The target is an NADPH-dependent FMN reductase-like domain-containing protein from Eubacteriales.

Target sequence: MKITLIHGQNHKGSTYHIARMTAEKISDNIDEFFLPRDLSDGCSGCAACLYKGREHCPHSEKVGIIFDSMLSSDVIVIGSPNYVMGMTSHLKGFFEHIFTAWIGHRPEEGLLSKIAVVVSTGAILGTKGVTKSMAKQMFYLGIPKVYKLPFEVMAASWEGVDDKKKEQIAIKIDKTACKIKAKKGNTSPGIKYKFIFLMLRSFHKKNDLALFAVDKKYWTDKKWLGNERPWKHTK

Starting binder: SLEEEIRAAFEQLRQLLEEMIAFNRRQGNFETAQDIRELLDFLHFAVPFLLKEGDRSDLEIVLRDNKRTRRKERRKYRRAQRRAQ

This is the structural model for those sequences.
Amino acid sequence: MKITLIHGQNHKGSTYHIARMTAEKISDNIDEFFLPRDLSDGCSGCAACLYKGREHCPHSEKVGIIFDSMLSSDVIVIGSPNYVMGMTSHLKGFFEHIFTAWIGHRPEEGLLSKIAVVVSTGAILGTKGVTKSMAKQMFYLGIPKVYKLPFEVMAASWEGVDDKKKEQIAIKIDKTACKIKAKKGNTSPGIKYKFIFLMLRSFHKKNDLALFAVDKKYWTDKKWLGNERPWKHTK
Amino acid sequence: SLEEEIRAAFEQLRQLLEEMIAFNRRQGNFETAQDIRELLDFLHFAVPFLLKEGDRSDLEIVLRDNKRTRRKERRKYRRAQRRAQ
Repeated sequence: MKITLIHGQNHKGSTYHIARMTAEKISDNIDEFFLPRDLSDGCSGCAACLYKGREHCPHSEKVGIIFDSMLSSDVIVIGSPNYVMGMTSHLKGFFEHIFTAWIGHRPEEGLLSKIAVVVSTGAILGTKGVTKSMAKQMFYLGIPKVYKLPFEVMAASWEGVDDKKKEQIAIKIDKTACKIKAKKGNTSPGIKYKFIFLMLRSFHKKNDLALFAVDKKYWTDKKWLGNERPWKHTK
Repeated sequence: SLEEEIRAAFEQLRQLLEEMIAFNRRQGNFETAQDIRELLDFLHFAVPFLLKEGDRSDLEIVLRDNKRTRRKERRKYRRAQRRAQ
């Protein structure tokens, strides 16, 4: 079982430790990335990826290293501390760089059988909102099962977290890891994703807009405007 | 007819989702209840759209393939309802 582990920050605080522990409980085969260390450039909104293809992004090399790791992995673990009631700007920037893999553009079939874990830590409150936002990103990328691990750790550092709290966190991590190991190879898109797909298929069949021309060609080459469906090959 | 079958399958799903919303609200699971409400709101838009604009056989297949999930959720709901009494 291969894991892609993405840290939304360079700093090795509580979010880092919890996300790393989660990945290690699932497998020892981990590709680990830190943002911004491994991708420091934000999306400029040039739309080259939309109109020409992802390889035309000025930052496609560094983005591609991380995204290709995701595509080759069974499980994706992503951590972000609660920064101003949201994920870090660096993690959000990464998600902006890969938006063309959303269902609305050119979804990657390989993501439709994966599992994601989204982790957030904060001092008092707000981590549920952060993990909800991260899970939304996973949904639109087509990842059908997402576990959310929001924690309020009541400390400025991992070392300062109360021992009973650390134990509770470890128990939650163990339970989540067990569910993931049992679930591997048995995920597929739900009814909402499938209905969104069918609505977009109808849109592409009826329209030849320049904005979506690259997307429509991708769907056509996949035979999705015909009888093929990206989830028929999952499981 | 296929349209009648689709509408009946959606009505069964709608009833289950409404029951799940009510149960989760009674248990204080407001985020879960809201997530289910949002799904139901989407389906209220998507099903008529696909009946009108999409391939009805695709819609039927997706609803049929969801049948196993609906059975599991109905059982889970019934067990949870008995325990809450």

All structures and binding changes here are computed predictions, not measurements.

The first step is L50->M/D55->W on the binder, and predicted binding falls far below the running best, the starting design. L50 sits in helix 2 against the target's F195, L198 and M199, while D55, in a loop, only grazes target R201. The variant has no reliable docking. Either a more flexible chain at 50 or a bulky ring replacing an acid near arginine could be responsible.

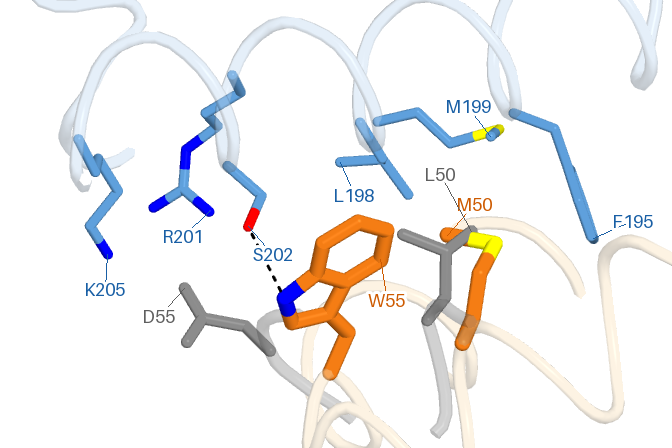
L50->M/D55->W near target F195, L198, M199 and R201, with old side chains gray, new ones orange and target residues blue. Only one of the repeated predictions is pictured each time, with dashes for its possible hydrogen bonds; the discussion ignores those that don't recur across predictions.

F49->Y/L50->M probably leaves the binder holding the target less tightly. Y49 keeps the old contact with target M199. M50 still meets L198 and M199 but loses F195, and binder L39 picks up target I191. The lost F195 contact is a plausible cause, though the new hydroxyl at 49 may also matter.

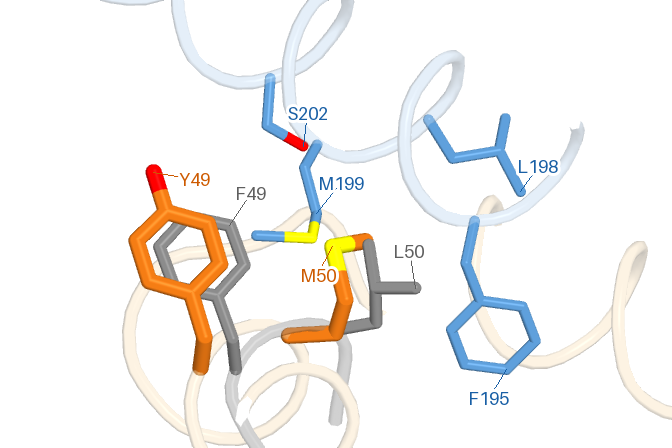
F49->Y/L50->M beside target F195, L198 and M199.

The predicted effect of F42->L/L43->I is strongly unfavorable. In helix 2, F42 spans the target's K192, F195, I196 and M199, and L43 leans on F195. Both replacements are hydrophobic, yet the complex becomes uncertain, which suggests that size and shape count here too.

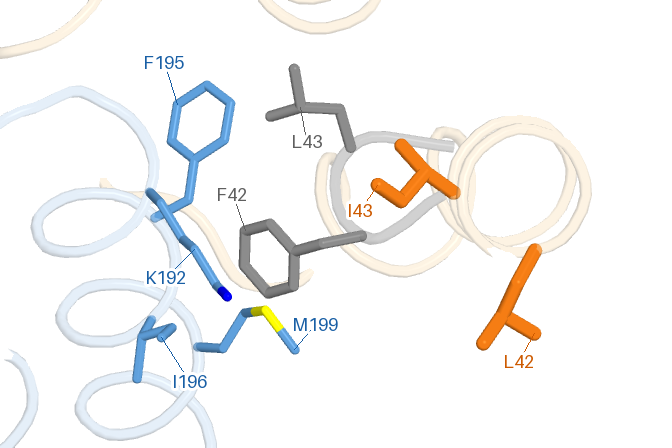
F42->L/L43->I, overlaid on the earlier pose, with target K192, F195, I196 and M199.

E31->A/L50->A comes out much weaker than the running best in the model. E31, in helix 2, only brushes the target's K128, K132 and K148. Alanine removes that charge and, at 50, most of the side chain that meets the hydrophobic patch. Either loss could explain why no clear binding mode remains.

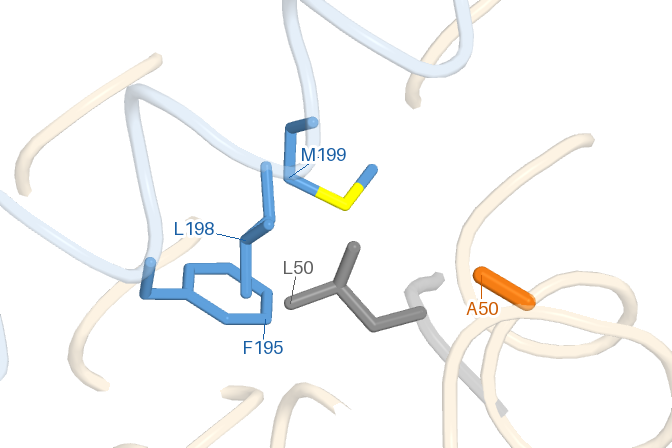
L50->A facing target F195, L198 and M199.

With F45->L/L50->Y, the binder is predicted to underperform the running best badly. F45, also in helix 2, rests against target M199. The pair shrinks that side chain and puts a larger, more polar one at 50, perhaps spoiling the fit around M199 from both sides. The model cannot place the variant with confidence.

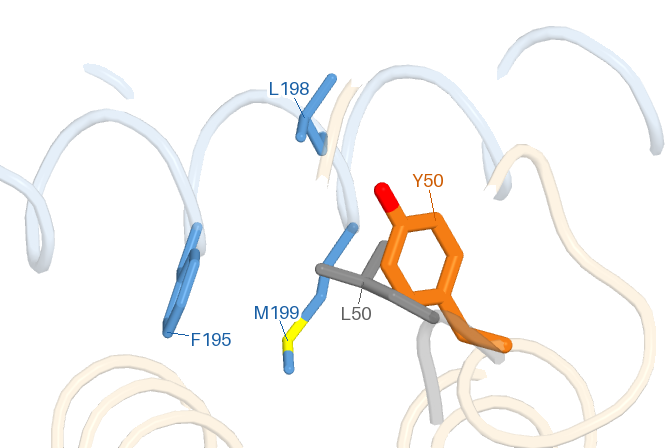
L50->Y with target F195, L198 and M199.

A8->E/G54->K takes predicted binding sharply down. A8, in helix 1, makes no lasting target contact, and the loop's G54 just skims target S202, so the old contacts don't explain the unresolved docking. Possibly the loop needs glycine's flexibility, or lysine is unwelcome near target R201.

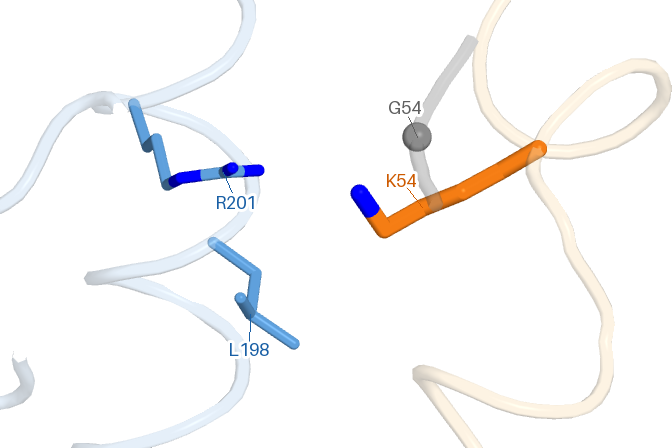
G54->K near target L198 and R201.

D35->R/E53->Q likely leaves the binder gripping far less tightly. Both acids in helix 2 form salt bridges, D35 with target K132 and E53 with K206, and E53 also has a backbone hydrogen bond to S202. Reversing one charge and neutralizing the other plausibly suits these lysines poorly, and no dependable pose emerges.

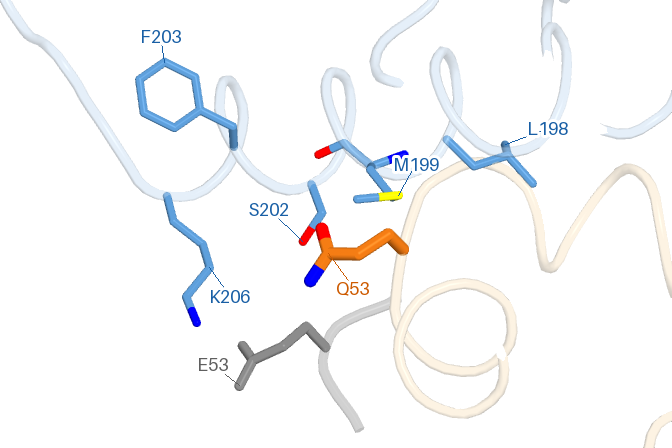
E53->Q, overlaid on the earlier pose, near target S202 and K206.

For E4->A/D65->E, the computed effect on binding is favorable. Position 4, in helix 1, has no steady target contact before or after. D65, in helix 3, has none either, but the longer glutamate reaches target K194 and forms a salt bridge. Engaging the target from 65 is the likelier explanation, although A4 is not tested alone. Both changes carry forward into the new running best.

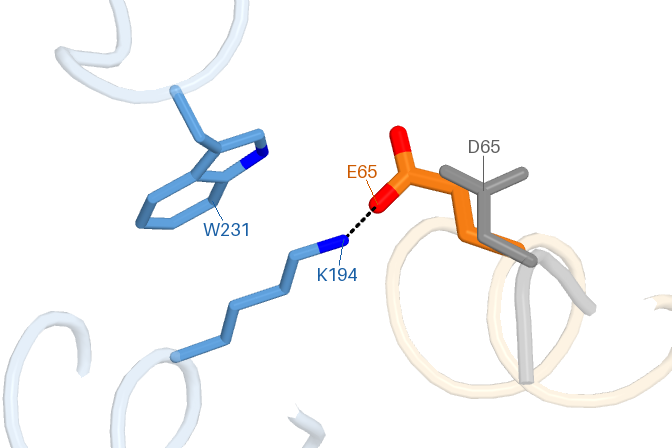
D65->E with target K194 and W231.

Against that running best, F42->I/V47->S is predicted to be far weaker. F42 gives up its broad ring, and V47, in helix 2 and now touching target F195, turns polar. Both changes take nonpolar surface away from F195, which may be why the docking becomes doubtful.

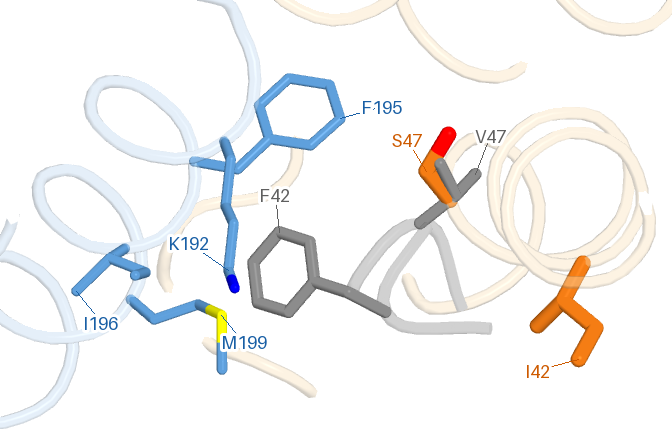
F42->I/V47->S, overlaid on the earlier pose, with target K192, F195, I196 and M199.

The D58->E/V62->Y binder falls well short of the running best in the prediction, with no settled pose. In helix 3, D58 lies against target L198 and forms salt bridges with R201 and R229, while V62 nestles against K194 and F195. Glutamate keeps the charge but may misplace it, and tyrosine may be too large for valine's spot.

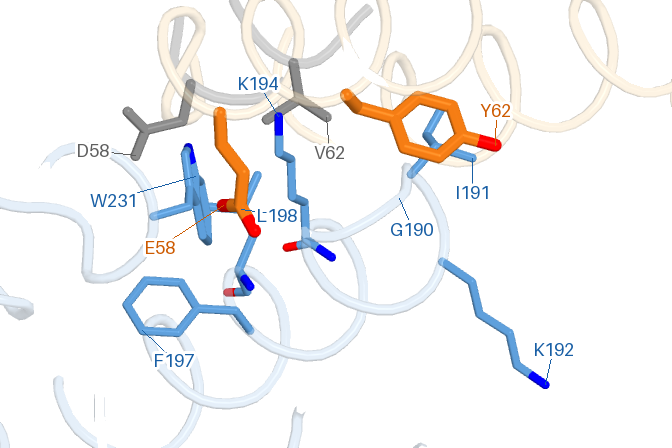
D58->E/V62->Y, overlaid on the earlier pose, near target I191, K194 and L198.

With L63->Y/E65->S on the binder, computed binding drops steeply. L63 is another helix 3 contact for target F195, and a tyrosine could crowd it. Serine is short and cannot keep the salt bridge to K194. The variant's placement is too uncertain to separate these effects.

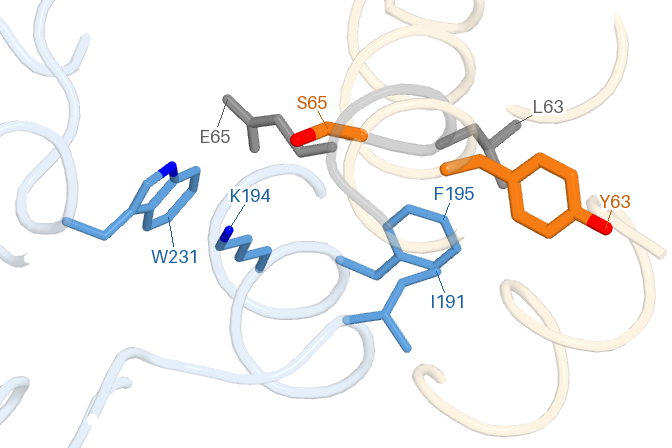
L63->Y/E65->S beside target I191, K194 and F195.

E38->D/L63->F probably makes the binder hold on much less tightly, and again the pose is unreliable. E38, in helix 2, has only a glancing contact with target K132. A second loss with a ring at 63 hints that there is little room beside F195, though neither ring is tested alone.

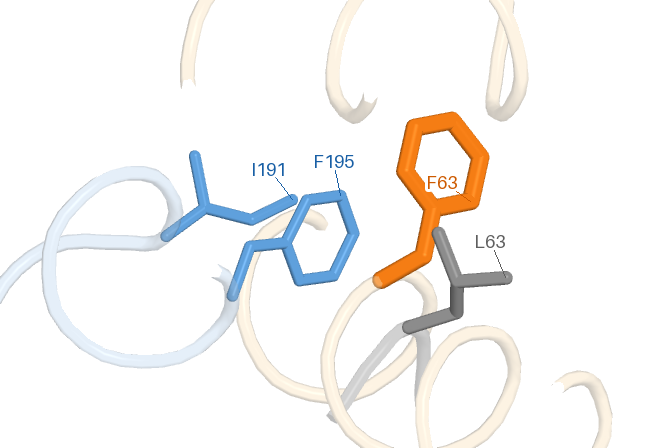
L63->F next to target I191 and F195.

L43->P/E65->Q has a strongly unfavorable predicted effect. In the running best, L43 touches target I191 and F195. Proline removes leucine's reach and tends to kink a helix, while glutamine gives up the charge pairing with K194. A distorted helix 2 alone could account for the lack of a credible complex.

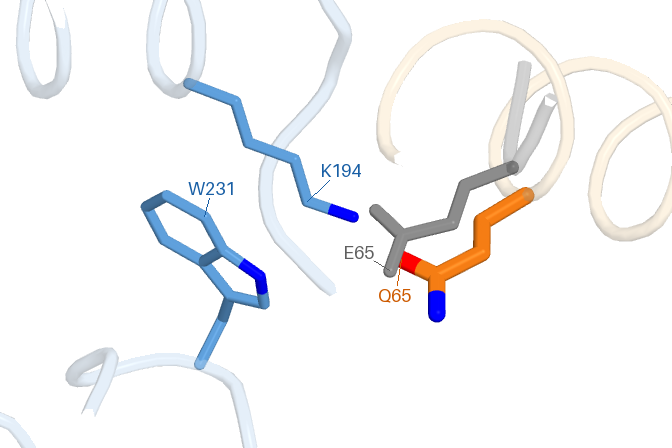
E65->Q near target K194 and W231.

D58->E/E65->N is much weaker than the running best when modelled, with no trustworthy docking. Asparagine offers target K194 neither an opposite charge nor much nonpolar surface. Glutamate at 58 has now appeared in two losing pairs, so aspartate's shorter reach may suit R201 and R229 better.

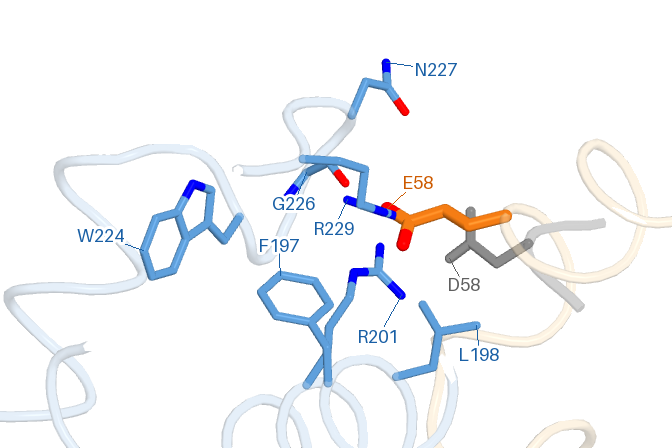
D58->E, overlaid on the earlier pose, among target L198, R201 and R229.

Given F45->D/D55->E, the binder is expected to trail the running best by a wide margin. The loop change keeps an acid near target R201, where contact is faint. The more drastic change puts a charge where F45 covers the nonpolar M199, making it the likelier reason the model finds no firm pose.

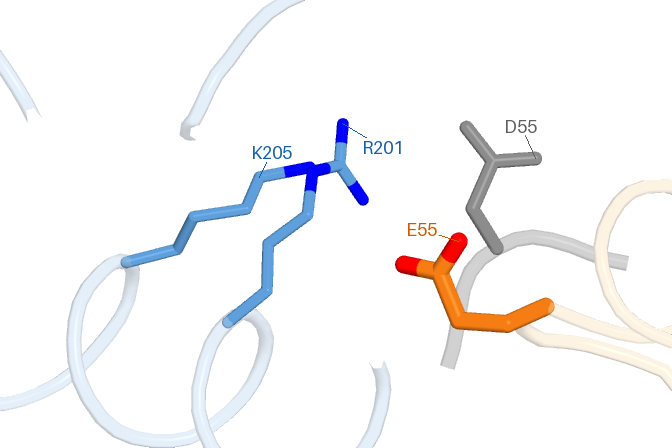
D55->E near target R201 and K205.

F49->L/E53->A sends predicted binding a long way down. L49 only grazes target M199, which the ring contacted well. A53 loses the salt bridge to K206 and the backbone hydrogen bonds that E53 makes to S202 and K206 in the running best, leaving just a light touch. This end of helix 2 seems to loosen, though the two changes can't be separated.

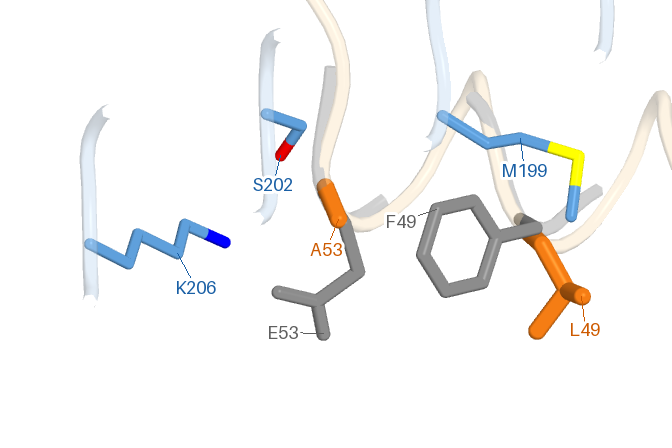
F49->L/E53->A with target M199, S202 and K206.

L50->I/L59->E probably leaves the binder attached far less tightly, and its position is unresolved. Isoleucine branches closer to the backbone than leucine, which may alter the fit against target F195, L198 and M199. L59, in helix 3, also touches F195, and glutamate would bring a charge to that nonpolar neighborhood.

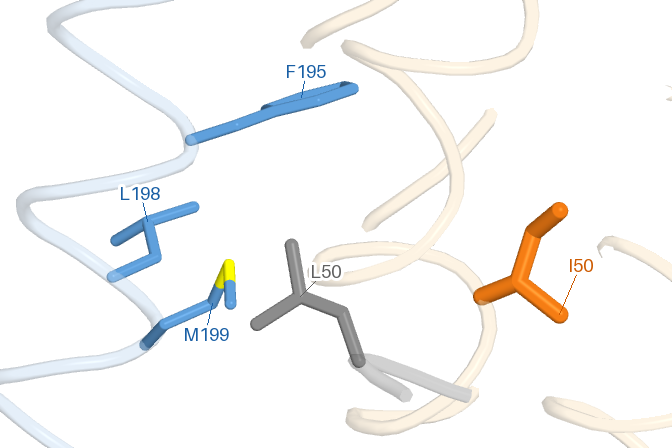
L50->I, overlaid on the earlier pose, against target F195, L198 and M199.

The predicted effect of H44->M/E65->I is strongly favorable. Position 44, in helix 2, makes no steady target contact with either side chain. I65 trades the salt bridge for nonpolar contact with target I191, F195 and K194, presumably along the lysine's hydrocarbon stem.

The surrounding contacts shift too. Binder D55 gains salt bridges to target R201 and K205, and S57 gains a hydrogen bond to R229. E53 loses its backbone bond to K206, L59 leaves F195, and V62 leaves K194. Extending the hydrophobic contact from 65 is the most natural explanation, but M44 may contribute indirectly. Both changes are kept.

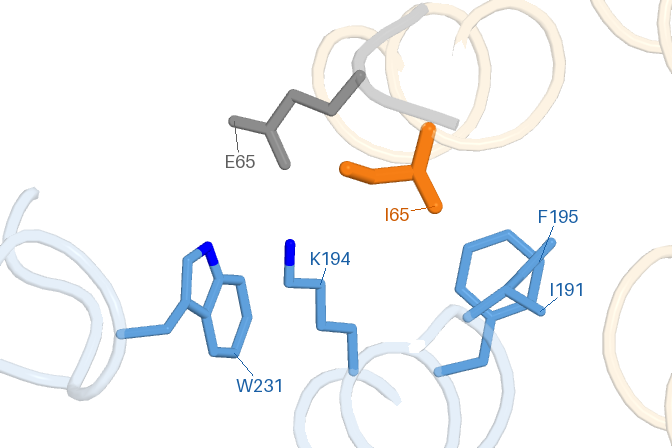
E65->I with target I191, K194, F195 and W231.

That design is the overall best. It differs from the start by E4->A/H44->M/D65->I and is predicted to bind far better, with a confidently modelled interface.

Final binder: SLEAEIRAAFEQLRQLLEEMIAFNRRQGNFETAQDIRELLDFLMFAVPFLLKEGDRSDLEIVLRINKRTRRKERRKYRRAQRRAQ

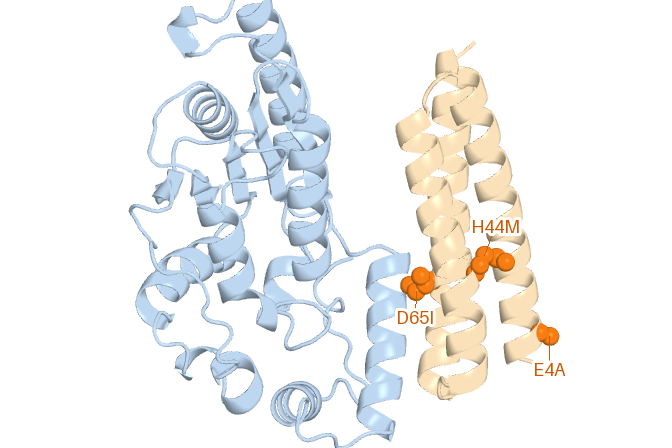
The final complex, with the target pale blue, the binder pale orange and side chains that differ from the start as orange spheres.

The predictions favor a binder that covers the target's helical patch of I191, F195, I196, L198 and M199 with closely fitted hydrophobic side chains. Helix 2 supplies phenylalanines at 42, 45 and 49, leucines at 43 and 50, and a small alanine at 46. Helix 3 adds the branched I61, V62 and I65, with T69 against target I191. At 65, the design with isoleucine beats the one with glutamate, even with a lysine next door.

Around the patch, the predictions favor acids facing the target's basic residues: E31 with K148, E53 with K206, D55 with R201 and K205, and D58 with R201 and R229, where S57 adds a hydrogen bond. Binder R68 remains close to target K194, a like-charge pairing that no step tests.

They disfavor shrinking the phenylalanines, replacing L50, adding rings at 62 or 63, putting proline in helix 2, introducing polar or charged groups against the patch, neutralizing E53 and lengthening D58. Since every step pairs two changes, these are patterns across variants, and no single substitution is isolated.